The starting design was a nanobody of 124 residues, modelled against a ubiquitin-like domain-containing protein from an unclassified member of Candidatus Micrarchaeota.

Target sequence: MSEFNIKVTQTTSGKEIILAVEGDYSVSSVLEVLAENLHLKDRFVLATKENKILNPDMTLEEAEIKENQELLLIPDPTGG

Starting nanobody: QVQLQESGGGLVQAGGSLRLSCAASGRTDGLNSIGWFRQAPGKEREFVATVHPKYGIKVYADFVKGRFTLSRDNAKNMVYLQMNSLKPEDTAVYYCGADSVIRYPGPREIIFYWGQGTQVTVSS

Residues are numbered sequentially along each chain, not by an antibody scheme. Structures and outcomes alike were computed rather than measured, with each effect judged by comparing predicted interfaces.

The nanobody sat against a strand and a neighbouring helix of the target, mostly through its CDR2 loop. Its K58 and framework Y60 formed backbone hydrogen bonds with the target strand at A20 and I18, while its H52, Y55 and I57 lay against the helix around V33. From CDR3, I110 reached the target's H39, just past the helix.

The first design was I57K/I110S. The nanobody's I57 had nestled among the target's L19, V21, Y25, S29, V30 and V33, and I110 had leaned on H39. Predicted binding was sharply reduced. No reliable pose emerged, so there were no new contacts to inspect. Burying a charged lysine in a mostly hydrophobic pocket is a plausible cause, though the serine may have contributed.

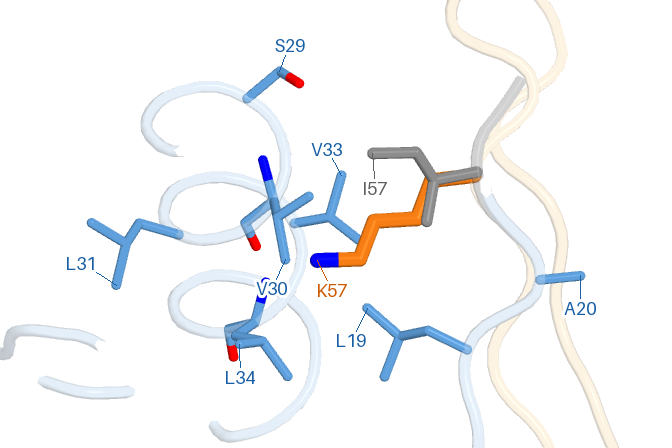
I57K laid onto the earlier pose near the target's L19, V30 and V33, with the old side chain gray, the new one orange and target residues blue. In every panel, a dashed line is a polar contact in that particular model; the text follows the consensus of the predictions, so the two can differ.

Y55F/G56S changed adjacent CDR2 residues. Y55 had packed on the target's S29, E32 and V33 and hydrogen-bonded to E32, whereas G56 only grazed the target's Y25. Predicted binding was essentially unchanged, and the starting design remained the running best. Phenylalanine kept the packing without the hydrogen bond, and serine grazed Y25 as glycine had. This suggests that the ring mattered more than its hydroxyl.

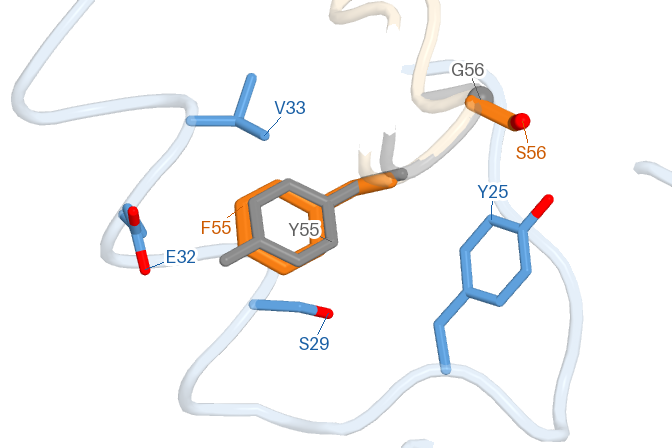
Y55F/G56S with the target's Y25, S29, E32 and V33.

G30I/I57P paired a mutation at a CDR1 glycine that had no steady target contact with replacement of the isoleucine in the pocket. The predicted effect was strongly negative. The nanobody could not be placed with confidence. Proline has less reach than isoleucine and constrains the backbone, which could disturb the strand pairing next door, but its effect was not separated from that of G30I.

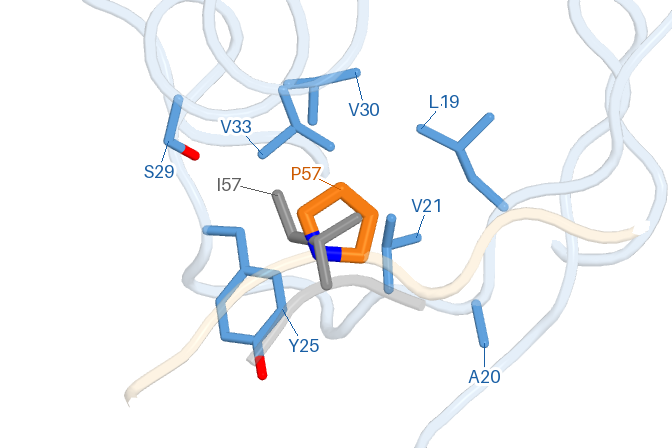
I57P laid onto the earlier pose, among the target's L19, V21, Y25 and V33.

I57F, on its own, put an aromatic ring where isoleucine had fitted between the target's strand and helix. It was predicted to weaken binding greatly. Again there was no dependable pose. Being hydrophobic was evidently not enough, and the pocket probably lacked room for the ring.

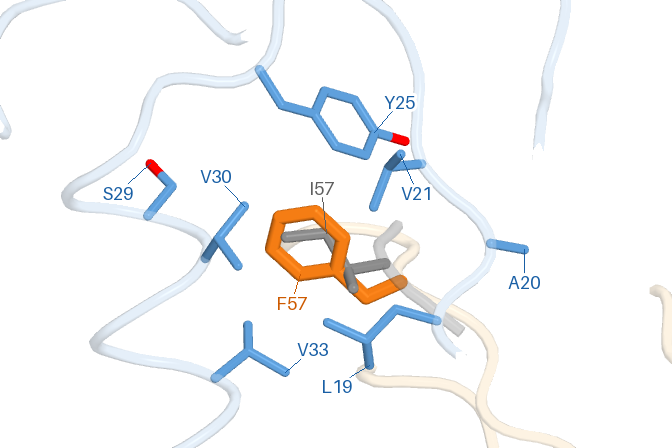
I57F with the target's L19, V21, Y25, V30 and V33.

I57P/R103E/P107E combined proline at the pocket position with glutamates at two CDR3 sites that had made no steady contact. Predicted binding fell a long way, and the starting design stayed in place. The pose was uncertain here too. Proline was the factor shared with G30I/I57P, making it the likely culprit, although extra negative charge may also suit this acidic target poorly.

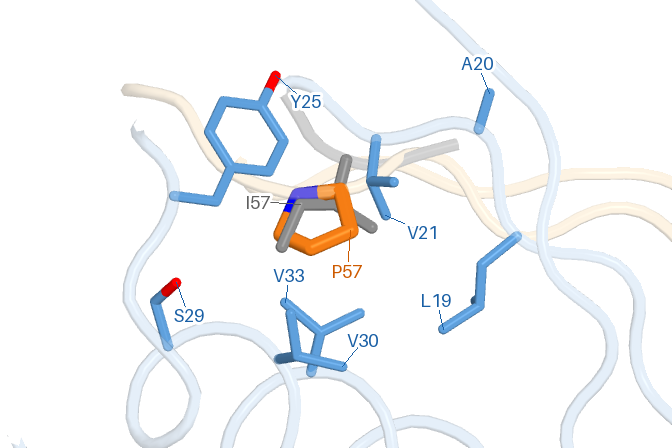
I57P with the target's L19, V21, S29 and V33.

P53L altered a CDR2 proline that had no consistent contact with the target. Predicted binding was greatly improved, and this design became the running best. The leucine made no steady contact either, but the nanobody's N32, in CDR1, gained a hydrogen bond to the target's E36. Removing the proline may have let the loops settle differently, though the contacts do not fully explain so large a gain.

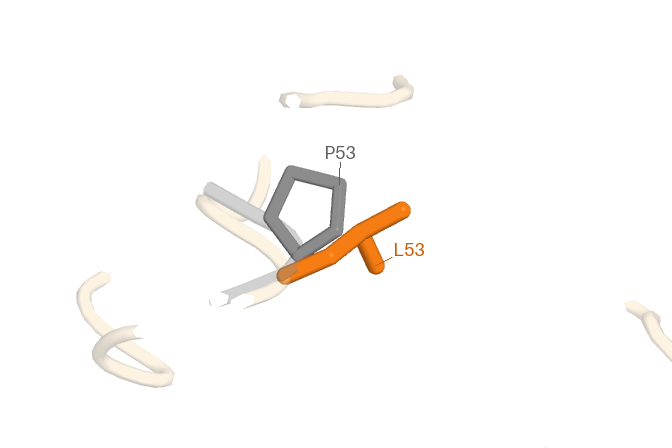
P53L, with no target residue close enough to be drawn.

I110L/F112Y changed two CDR3 residues, neither of which touched the target steadily in the running best. The predicted effect was positive, and both mutations were carried forward. Y112 hydrogen-bonded to the target's H39, while L110 just brushed E36. The added hydroxyl offers a natural explanation, since histidine can donate or accept a hydrogen bond, but the mutations were not tested separately.

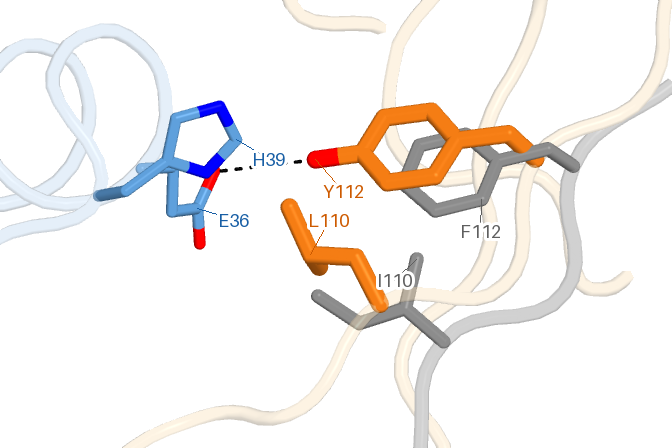
I110L/F112Y with the target's E36 and H39.

In N32L/V59L, the outgoing residues were the asparagine bonded to the target's E36 and a CDR2 valine resting on the target's I17. The pair was predicted to weaken binding substantially and was dropped. L32 scarcely touched E36. L59 spread across the target's I17, L19, V33 and N37, while the nanobody's I57 lost contact with V21. The missing hydrogen bond could be responsible, as could crowding of the pocket by the larger leucine.

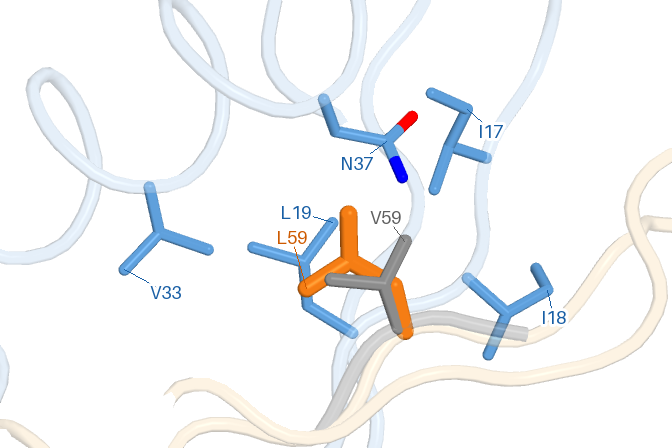
V59L with the target's I17, L19, V33 and N37.

D99F/P105G/R108W reworked CDR3. D99 and P105 had no steady contacts, while R108 had formed salt bridges with the target's E32 and E36. Predicted binding was improved, and all three mutations joined the running best. F99 packed on E36, and W108 lay across the target's A35, E36, H39 and K41, with a backbone hydrogen bond to K41. G105 stayed clear of the target.

Elsewhere, the nanobody's T50 gained a hydrogen bond to the target's N37, V101 packed on E36, and E109 formed a salt bridge with K41. Broad aromatic packing at the end of the helix may have outweighed the lost salt bridges, and removing an aspartate near E36 may have eased repulsion. No single mutation can be given the credit.

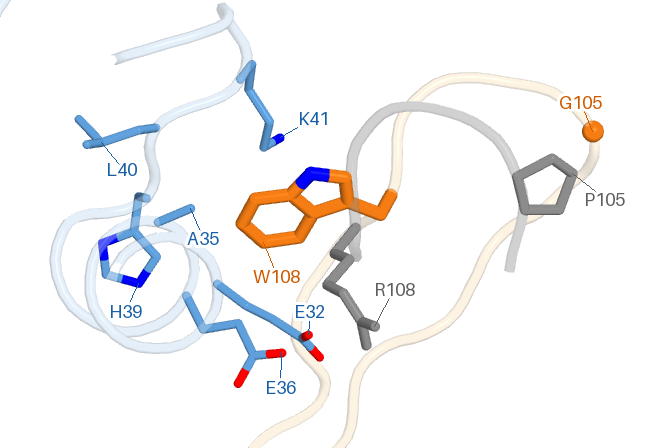
R108W and P105G with the target's E32, A35, E36, H39 and K41.

Y55S/I57V shrank two CDR2 side chains. Y55 had covered the target's S29, E32 and V33, hydrogen-bonding to E32 and, by now, making a backbone hydrogen bond to Y25. I57 still filled its pocket. The predicted effect was large and negative. S55 retained only the backbone bond, and V57 lost touch with the target's S29 and V30. Together, the smaller residues probably left too much of the helix uncovered.

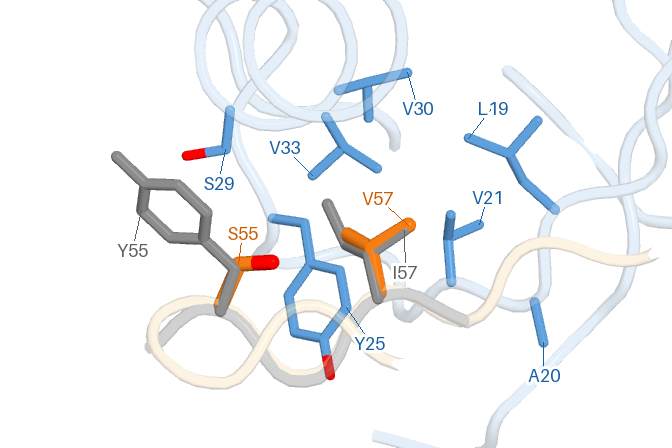
Y55S/I57V with the target's L19, Y25, S29, V30 and V33.

I57V was then made alone, trimming a methyl group from the residue between the target's L19 and V33. Predicted binding was about the same, and the running best kept isoleucine. Valine packed only on the target's Y25 and V33. The nanobody's Y55 lost its backbone bond to Y25, and E109 its salt bridge with K41. The pocket apparently tolerated a slightly smaller branched residue, which points to Y55S, alone or in combination, as the cause of the previous drop.

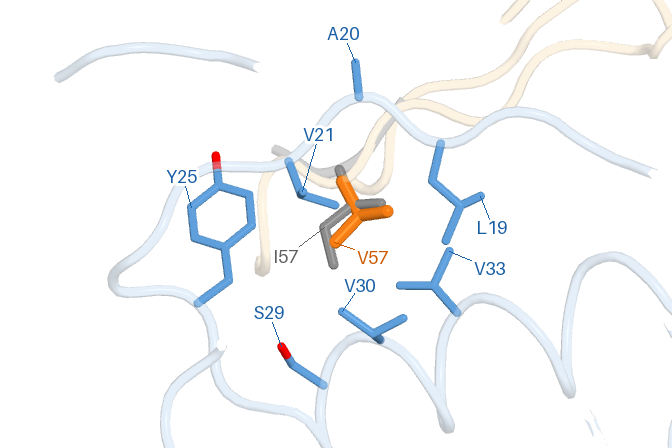
I57V with the target's L19, V21, Y25 and V33.

T50V/F99L/Y112D replaced a threonine hydrogen-bonded to the target's N37, a phenylalanine packed on E36 and a tyrosine hydrogen-bonded to H39. Predicted binding was heavily reduced. V50, lacking a hydroxyl, only skimmed N37, and neither L99 nor D112 held a steady contact. The nanobody's W108 also came away from H39 and K41. These residues may have helped hold CDR3 against the target, though their separate shares are unknown.

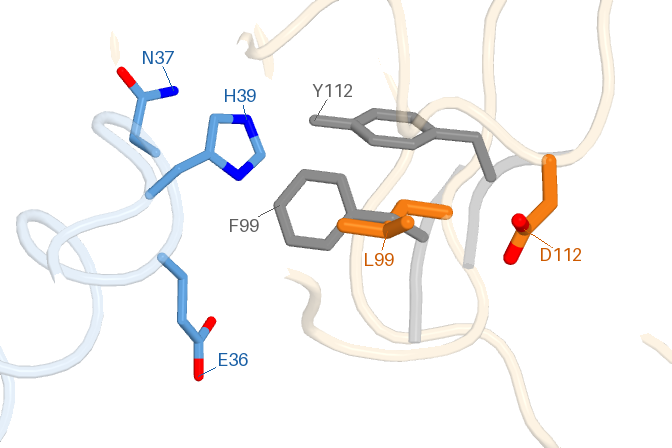
F99L and Y112D with the target's E36, N37 and H39.

Y55R/E109W exchanged the ring lying on the target's S29, E32 and V33, along with the glutamate paired with K41. This design was predicted to weaken binding markedly. R55 formed a salt bridge with E32, packed and hydrogen-bonded against S29 and kept the backbone bond to Y25, but it no longer covered V33. W109 hardly met K41, and the nanobody's F99 and W108 lost their packing on E36 and K41, respectively. The new polar contacts apparently could not make up for the lost packing and charge pair.

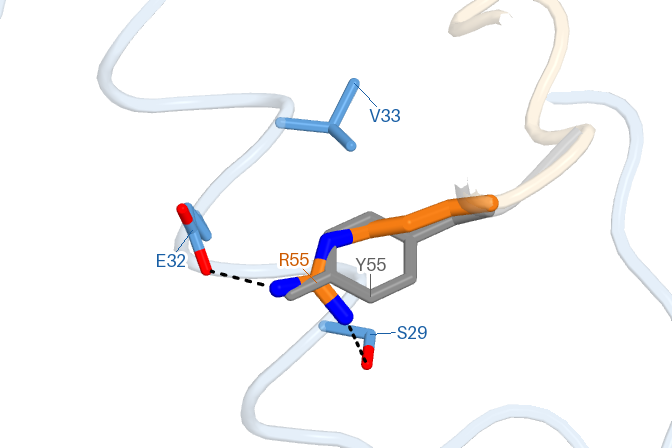
Y55R with the target's S29, E32 and V33.

S33Y/F99E involved a CDR1 serine that lightly touched the target's E36 and the phenylalanine packed against that same glutamate. The predicted effect was strongly negative. Y33 hydrogen-bonded to E36 and N37 and packed on N37, but E99 made no steady contact. The nanobody's N32 and T50 lost their bonds to E36 and N37, and Y55 its backbone bond to Y25. The tyrosine may simply have displaced existing partners, while E99 probably faced repulsion from E36.

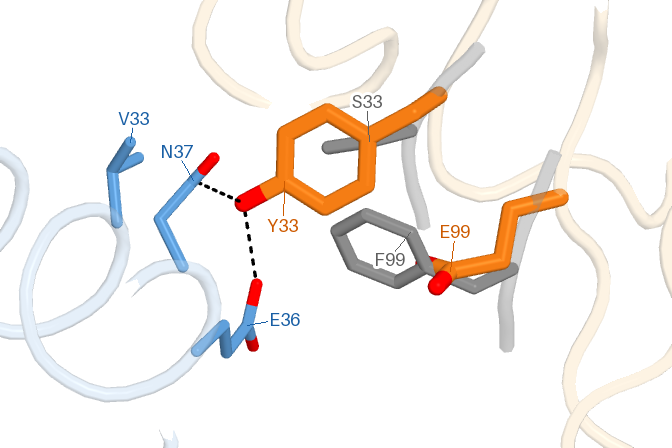
S33Y/F99E with the target's V33, E36 and N37.

G56Y placed a large ring where glycine had only skirted the target's A20 and Y25. Predicted binding was effectively unchanged, so the running best stood. The tyrosine touched those residues just as faintly, and the nanobody's Y55 lost its backbone bond to Y25. As with serine earlier, a side chain here seemed to find room but little to grip.

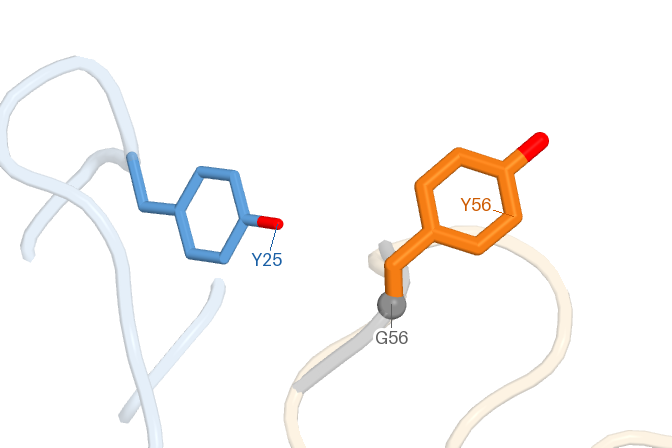
G56Y beside the target's Y25.

K58N/L110N introduced two asparagines. K58 had packed on the target's E3 and A20, with a salt bridge to E3 and a backbone bond to A20, and L110 had come to rest on H39. Predicted binding was much reduced. N58 kept only the backbone bond, while N110 hydrogen-bonded to H39 and the backbone of E36. The nanobody also lost its backbone bonds from Y55 to Y25 and from W108 to K41, plus the packing of I57 on S29. Short polar side chains were probably poor substitutes for lysine's reach and charge and leucine's nonpolar surface.

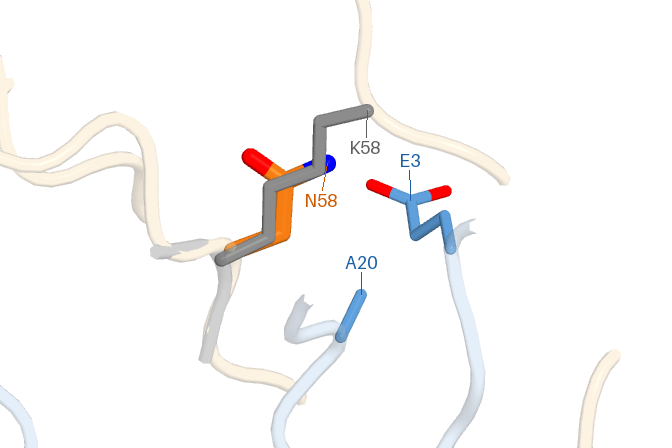
K58N with the target's E3 and A20.

The best design overall carried P53L/D99F/P105G/R108W/I110L/F112Y. Its interface was modelled with confidence, and its predicted binding was greatly improved over the start.

Final nanobody: QVQLQESGGGLVQAGGSLRLSCAASGRTDGLNSIGWFRQAPGKEREFVATVHLKYGIKVYADFVKGRFTLSRDNAKNMVYLQMNSLKPEDTAVYYCGAFSVIRYGGPWELIYYWGQGTQVTVSS

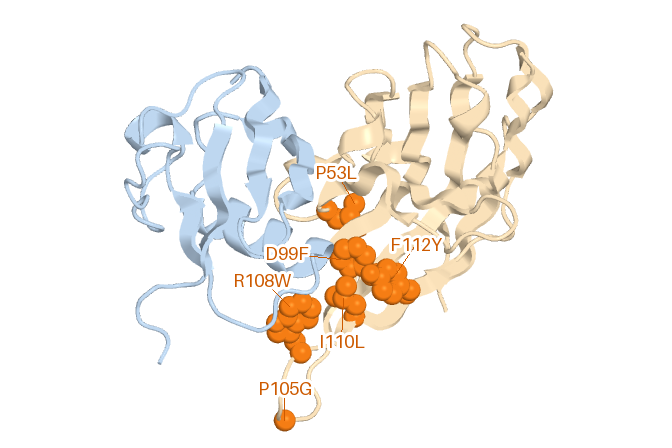
The whole final complex, with the target pale blue, the nanobody pale orange and side chains that differ from the start as orange spheres.

Against this target, the predictions favor a CDR2 anchored between strand and helix. Nanobody position 57 suits a branched hydrophobic residue, isoleucine or valine, in the pocket around the target's L19 and V33. Position 55 appears to need an aromatic ring over the helix, with the hydroxyl optional. The favored pose pairs nanobody positions 58 and 60 with the target strand and keeps K58 within reach of the target's E3. Leucine beat proline at nanobody position 53 without touching the target, while position 56 offered little.

At the end of the helix, the predictions favor a combination of packing and polar partners: the nanobody's F99, W108, L110 and Y112 around the target's E36 and H39, N32 and T50 bonded to E36 and N37, and E109 opposite K41. Most of that evidence came from grouped mutations. The predictions argue against phenylalanine at nanobody position 57 and, less directly, against lysine or proline there, loss of the ring at 55, or an acid at 99 or 112. Designs that gained new contacts while disrupting established packing and hydrogen bonds mostly fared worse in the predictions, so each addition is best judged alongside what it displaces.